Client: The target is threonine--tRNA ligase from Bacteroidota.

Target sequence: MLEHYAGKFPLWISPLQVKILPISDKFMDYCKEILTQLNSKGIRAEIDDRSEKIGRKIRDTELAHIPYMFVVGEKEMNEKAVSLRIQGKGDQGSIPVSEIIADMKKSILERI

Starting minibinder sequence: SNNPKTPADEADDATLDRIDANLHKLYMLAQRNGASPEVLRRILELLEIVAEIEEALKARRAARHQ

Computed backbone of the complex, before any changes:
């Protein structure tokens, strides 16, 4: 199994599936809204609400091998989206939260 | 940890903090003014690189006190 996990975990088995990273504190309410949506769908998620630089949060999330990283700025908040990075696939761009949740639920259900 | 910084360490840290703060300001300015997703992504990459440099400096300081 280790040779199949070059620093990444399958979504359905991961103890933490999503890390939500606000660019600044002003997006925290939106991040909490996202967290509520994810939890309501059985998706294990956390907000990185530390008073830490966004670059540090990004690196820490990558080193923790968390499958999905949501980066949230003003555009994302206004568009009900996130800037999505998927471990092993990289930057996916700004994607509506509803679309991401639908894709994640499918992946978890199929154990992929 | 409790390893005191040298004056050079403090200067390097201050420089990285200024760069990080300015890149963060640039990201917010760019996003507010409708910069493309590609531009915003590249600014985030620069913020990540600053964190990588900070991490490397901390590792070298730790090695000095071995």

Consultant: All the structures and outcomes here are computed predictions of the binding interface, not measurements.

Client: The first trial changes binder leucine 44 to alanine and glutamate 54 to tyrosine. Would you keep this variant or drop it?

Consultant: Both sit in the binder's second helix, with unknown contacts, because the starting design cannot be placed reliably on the target. Drop the variant; predicted binding suffers. Its placement is uncertain too, so no contact explains the loss.

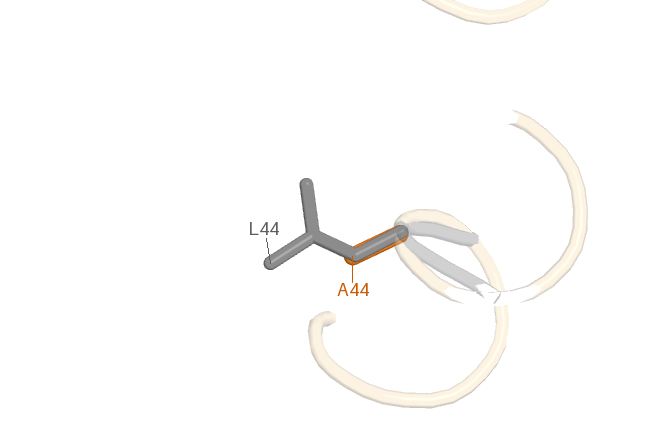
Leucine 44 to alanine is shown with the old binder laid onto the new pose, the old side chain gray and the new one orange; target residues, otherwise blue, are too distant to draw. These views use one predicted model apiece and draw its polar contacts as dashes; the text counts only contacts that most of the models share.

Client: Summarise the predicted binding consequence of changing only binder glutamate 54 to valine.

Consultant: Glu54 has no assignable partner in the parent sequence. Reduced binding is predicted, still without a dependable pose. Valine removes a charge and its branched side chain suits helices poorly, either of which might matter.

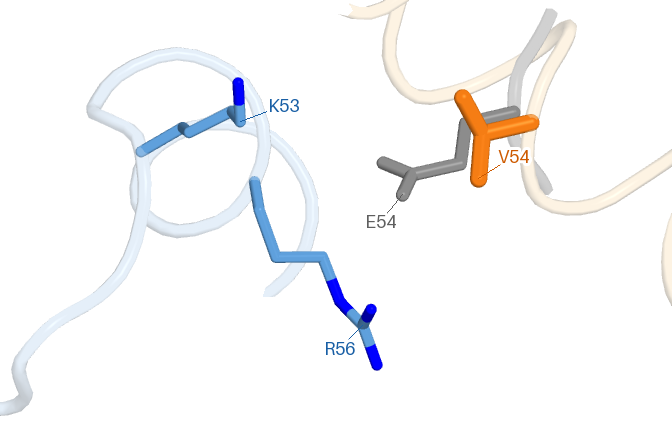
Glutamate 54 to valine is shown with target Lys53 and Arg56.

Client: Might changing binder tyrosine 27 to isoleucine and glutamate 48 to arginine give better or poorer predicted binding?

Consultant: Tyr27 is in the first helix and Glu48 in the second, neither with known contacts. Poorer binding is expected. The variant has no clear placement, and I cannot separate the lost ring from the reversed charge.

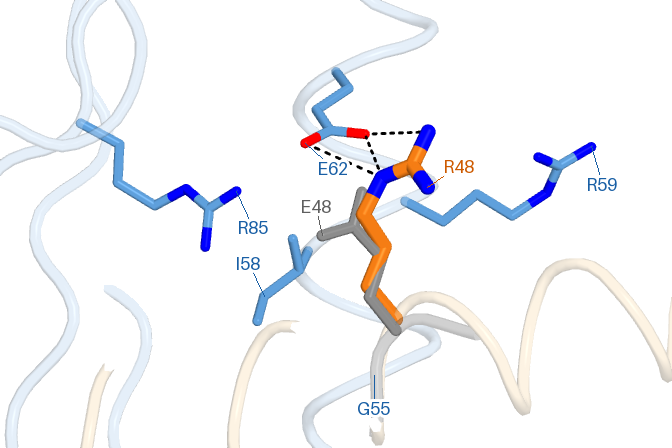
Glutamate 48 to arginine is shown with target Gly55, Ile58, Arg59, Glu62 and Arg85.

Client: Would you keep or drop binder glutamate 54 to aspartate?

Consultant: The partners of Glu54 remain unresolved. Drop it; modelled binding suffers, and no trustworthy pose emerges. Aspartate retains the negative charge, so charge alone seems insufficient. Like valine and tyrosine, it favors a helix less than glutamate does, which may be the common thread.

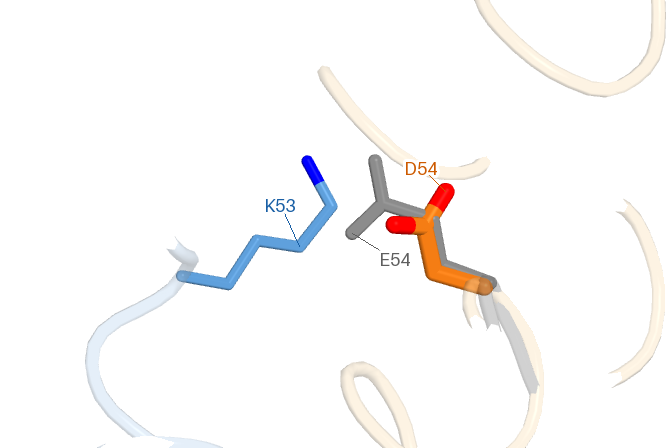
Glutamate 54 to aspartate is shown near target Lys53, with the old binder laid onto the new pose.

Client: Sum up the effect of binder leucine 44 to lysine with glutamate 52 to aspartate.

Consultant: Neither second-helix residue has established contacts. Predicted binding is reduced, and the docking stays uncertain. One mutation puts a charge in place of a hydrophobic group and the other shortens an acid; either could be responsible.

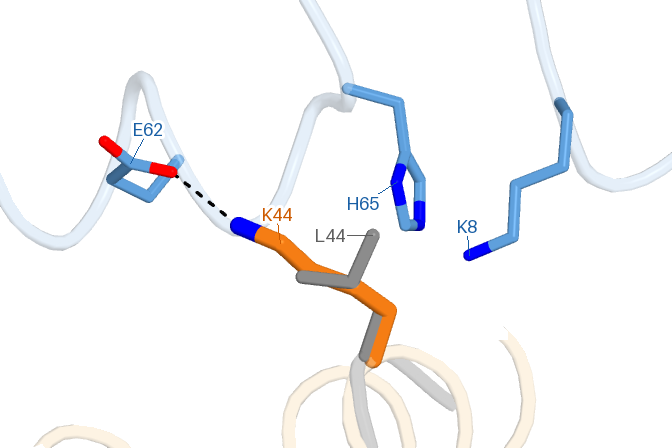
Leucine 44 to lysine is shown near target Lys8, Glu62 and His65, with the old binder laid onto the new pose.

Client: Is binder glutamine 31 to alanine with leucine 47 to methionine predicted to strengthen or weaken binding?

Consultant: These lie in the first and second helices respectively, with their partners unknown. Weaker binding is expected. With neither design reliably positioned, the contacts offer no explanation.

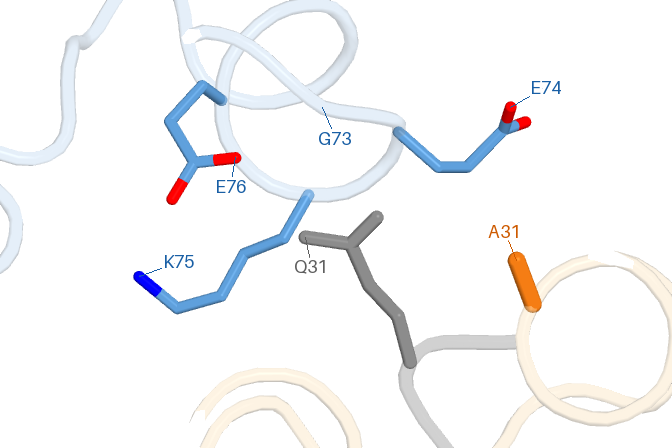
Glutamine 31 to alanine is shown with target Gly73, Glu74, Lys75 and Glu76.

Client: Next come binder methionine 28 to histidine and arginine 41 to alanine. Keep or drop?

Consultant: I cannot say what Met28, in the first helix, or Arg41, in the second, touches. Drop the pair; binding is predicted to suffer. The pose remains unresolved, as does the cause, and the starting design is still the parent sequence.

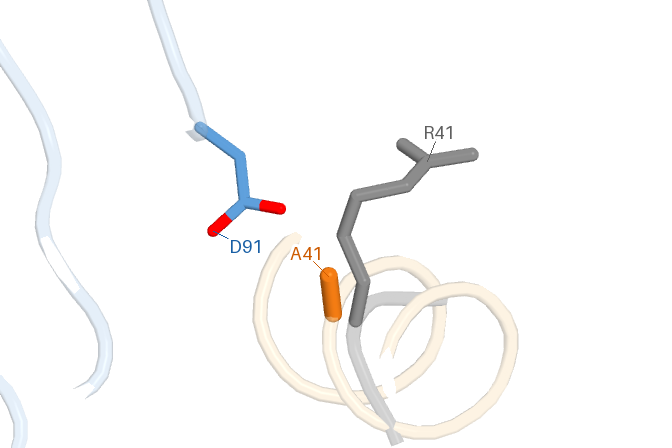
Arginine 41 to alanine is shown with target Asp91.

Client: Summarise the consequence of binder leucine 40 to threonine with arginine 41 to lysine.

Consultant: These second-helix neighbors have no defined contacts beforehand. Predicted binding is greatly enhanced, and this becomes the parent sequence. The binder now takes a credible position, with its Lys41 resting against target Asp91, while its Thr40 makes no consistent target contact. Lysine may fit beside that acid better than arginine, or threonine may alter how the helices sit together. Neither mutation is isolated, so the credit belongs to the pair.

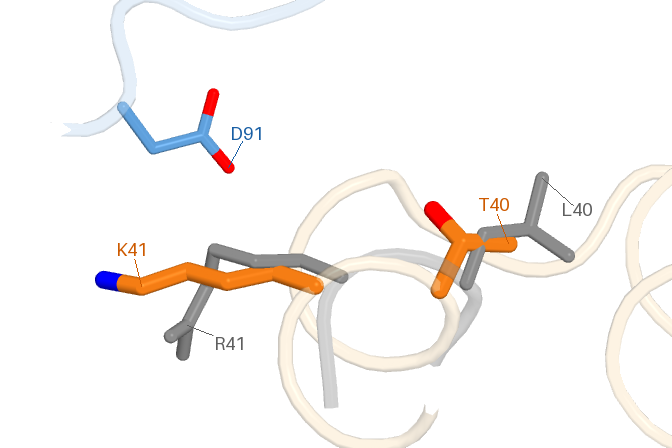
Arginine 41 to lysine and leucine 40 to threonine are shown with target Asp91.

Client: Might binder glutamate 48 to tryptophan be expected to help or hurt binding?

Consultant: In the new parent sequence, Glu48 lies against target Ile58 and forms a salt bridge with target Arg85, though it is near the like charge of target Glu62. The mutation is expected to hurt. Trp48 leans on target Arg59 instead. Binder Glu54 gains a salt bridge to target Arg56, while binder Ala51 loses its backbone hydrogen bond to that arginine. The new contacts probably fail to repay the lost ones, particularly the charge pairing with target Arg85.

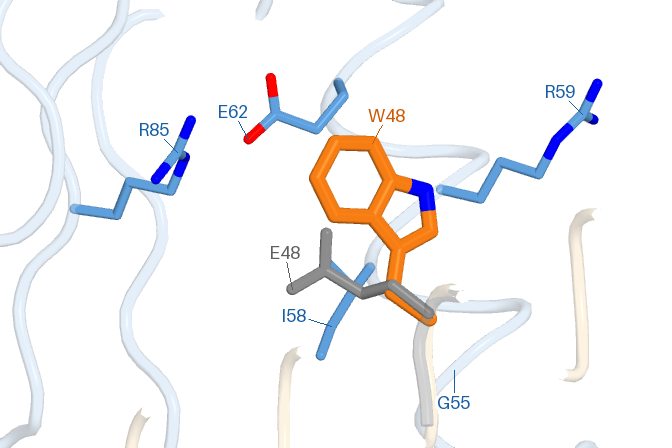
Glutamate 48 to tryptophan is shown with target Gly55, Ile58, Arg59, Glu62 and Arg85.

Client: Would you keep binder tyrosine 27 to proline, or drop it?

Consultant: Tyr27 rests on target Ile23. Drop it; predicted binding suffers badly, and the binder no longer docks convincingly. Proline lacks the backbone hydrogen a helix needs, so it probably distorts the first helix as well as removing the ring's hydrophobic contact.

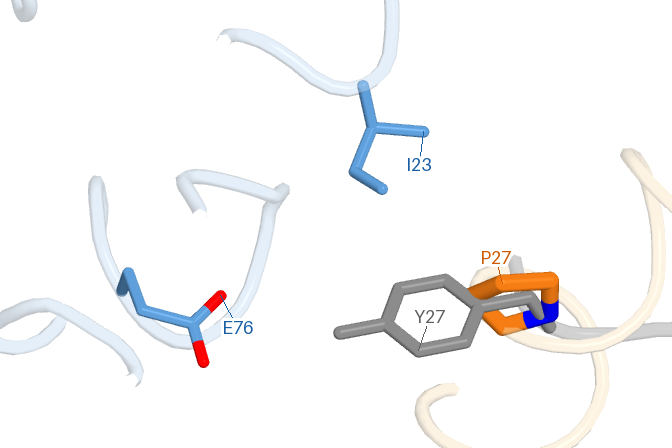
Tyrosine 27 to proline is shown near target Ile23 and Glu76, with the variant laid onto the earlier design's pose.

Client: What is the expected binding consequence of binder leucine 44 to phenylalanine?

Consultant: Leu44 just grazes target Ile23, Ile58, Val71 and Arg85. Modelled binding is sharply reduced, and the placement becomes unreliable. Light contact can look like room for a larger residue, but a rigid ring may not fit this mostly hydrophobic patch. The earlier alanine and lysine variants are consistent with a preference for leucine, although each carries another mutation.

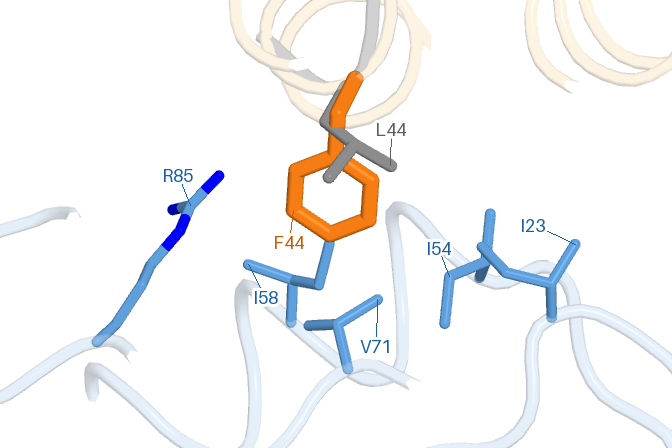
Leucine 44 to phenylalanine is shown near target Ile23, Ile54, Ile58, Val71 and Arg85, with the variant laid onto the earlier design's pose.

Client: Might the variant changing binder glutamine 31 to arginine and glutamate 48 to lysine be predicted to bind better or more poorly?

Consultant: Gln31 hydrogen-bonds to target Glu76 and the backbone of target Glu74. Glu48 touches target Ile58 and pairs with target Arg85, near target Glu62. Far poorer binding is expected, with no dependable pose. Despite the nearby acids, lysine may be repelled by target Arg85, and arginine may not reproduce glutamine's hydrogen bonds. Their separate effects are unknown.

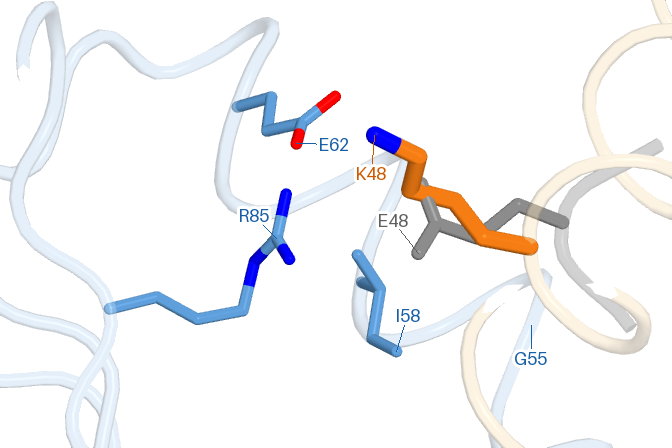
Glutamate 48 to lysine is shown with target Gly55, Ile58, Glu62 and Arg85.

Client: Is binder methionine 28 to tyrosine one to keep or drop?

Consultant: Met28 nestles against target Phe27. Drop it; predicted binding falls steeply, and the binder's position becomes uncertain. Flexible methionine can plausibly mold itself to the target's ring where a bulkier, stiffer tyrosine cannot.

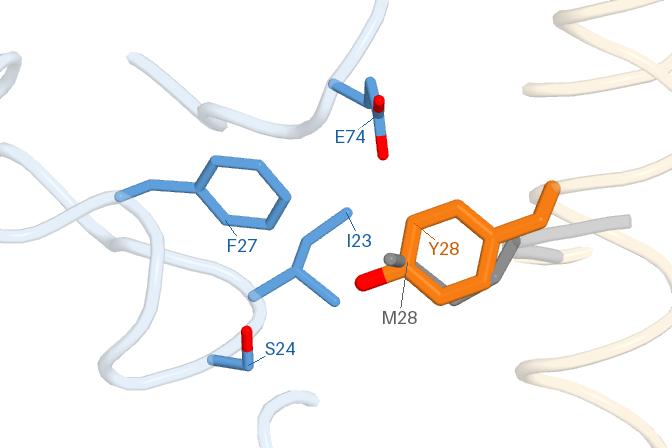
Methionine 28 to tyrosine is shown with target Ile23, Ser24, Phe27 and Glu74.

Client: Summarise what binder lysine 58 to glutamate does to modelled binding.

Consultant: Lys58, in the second helix, has no lasting contact with the target. Enhanced binding is predicted, so the mutation joins the parent sequence. Binder Glu58 and Glu54 both gain salt bridges to target Arg56. That arginine loses its hydrogen bond to the backbone of binder Ala51 and its packing with binder Glu55. Replacing a positive charge with a negative one beside this basic target helix likely outweighs those losses.

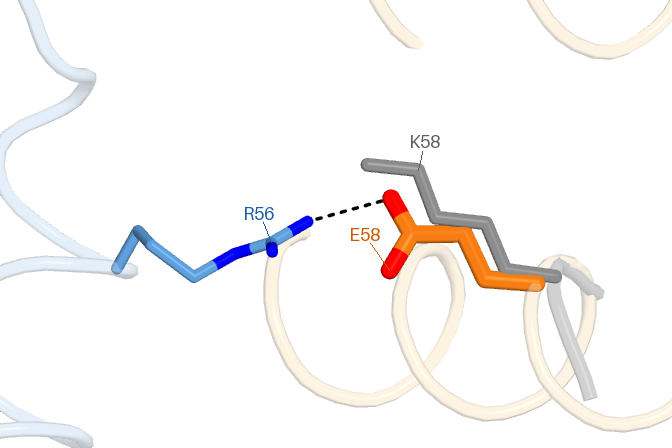
Lysine 58 to glutamate is shown with target Arg56.

Client: Is stronger or weaker binding expected from binder tyrosine 27 to isoleucine with glutamate 55 to threonine?

Consultant: Tyr27 contacts target Ile23. Glu55, in the second helix, lies along target Arg59 and forms a salt bridge with it, close to the like-charged target Asp60. Much weaker binding is expected, and the variant cannot be placed with confidence. Losing the ring, losing the salt bridge or introducing side chains less suited to helices could each contribute.

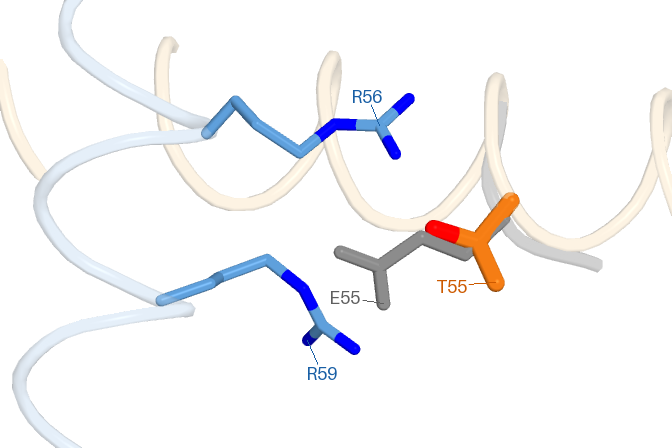
Glutamate 55 to threonine is shown with target Arg56 and Arg59.

Client: Would you keep or drop binder proline 37 to histidine?

Consultant: Pro37, early in the second helix, only brushes target Lys75. Keep it; predicted binding improves. His37 hydrogen-bonds to target Asp91 and sits against both that residue and target Gly93. Its polar ring probably helps by supplying reach and a hydrogen-bond donor that proline lacks.

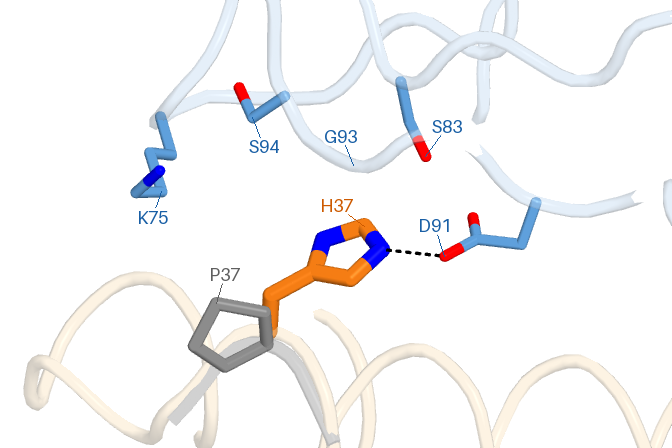
Proline 37 to histidine is shown with target Lys75, Ser83, Asp91, Gly93 and Ser94.

Client: Which design is best overall?

Consultant: The one carrying proline 37 to histidine, leucine 40 to threonine, arginine 41 to lysine and lysine 58 to glutamate. It is predicted to bind far better than the start, with a confidently modelled interface.

Final sequence: SNNPKTPADEADDATLDRIDANLHKLYMLAQRNGASHEVTKRILELLEIVAEIEEALEARRAARHQ

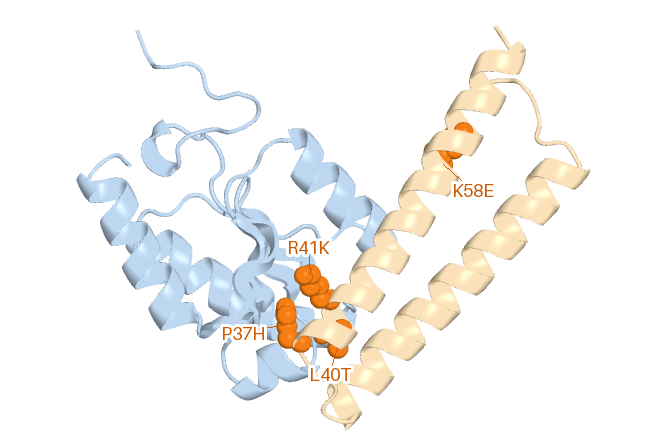
The whole final complex is shown with the target pale blue, the binder pale orange and side chains that differ from the start as orange spheres.

Client: What does this target want from a binder?

Consultant: The predictions favor acids facing the target's basic residues. Binder Glu48 pairs with target Arg85, binder Glu52 and Glu55 with target Arg59, binder Glu54 and Glu58 with target Arg56, and binder Asp17 and Glu54 with target Lys53.

They also favor well-fitted hydrophobic contacts: binder Leu44 against target Ile54, Ile58 and Val71, binder Leu47 against target Ile54, the ring of binder Tyr27 on target Ile23, and flexible binder Met28 on target Phe27. The binder's small Ala51 sits against target Gly55, Arg56 and Arg59.

Polar side chains complete the modelled interface. Binder His24 hydrogen-bonds to the backbone of target Ile23, and binder Gln31 to target Glu76 and the adjoining backbone, while binder Arg32 pairs with target Glu74. Binder His37 and Lys41 meet target Asp91, though the lysine is supported only together with binder Thr40.

The predictions argue against proline at binder position 27, larger rings at 28 or 44, and replacing the glutamate at 48. Substitutions at binder position 54 also fare poorly, though without a reliable pose, and the case for preserving binder Gln31 and Glu55 rests on their contacts and on paired mutations.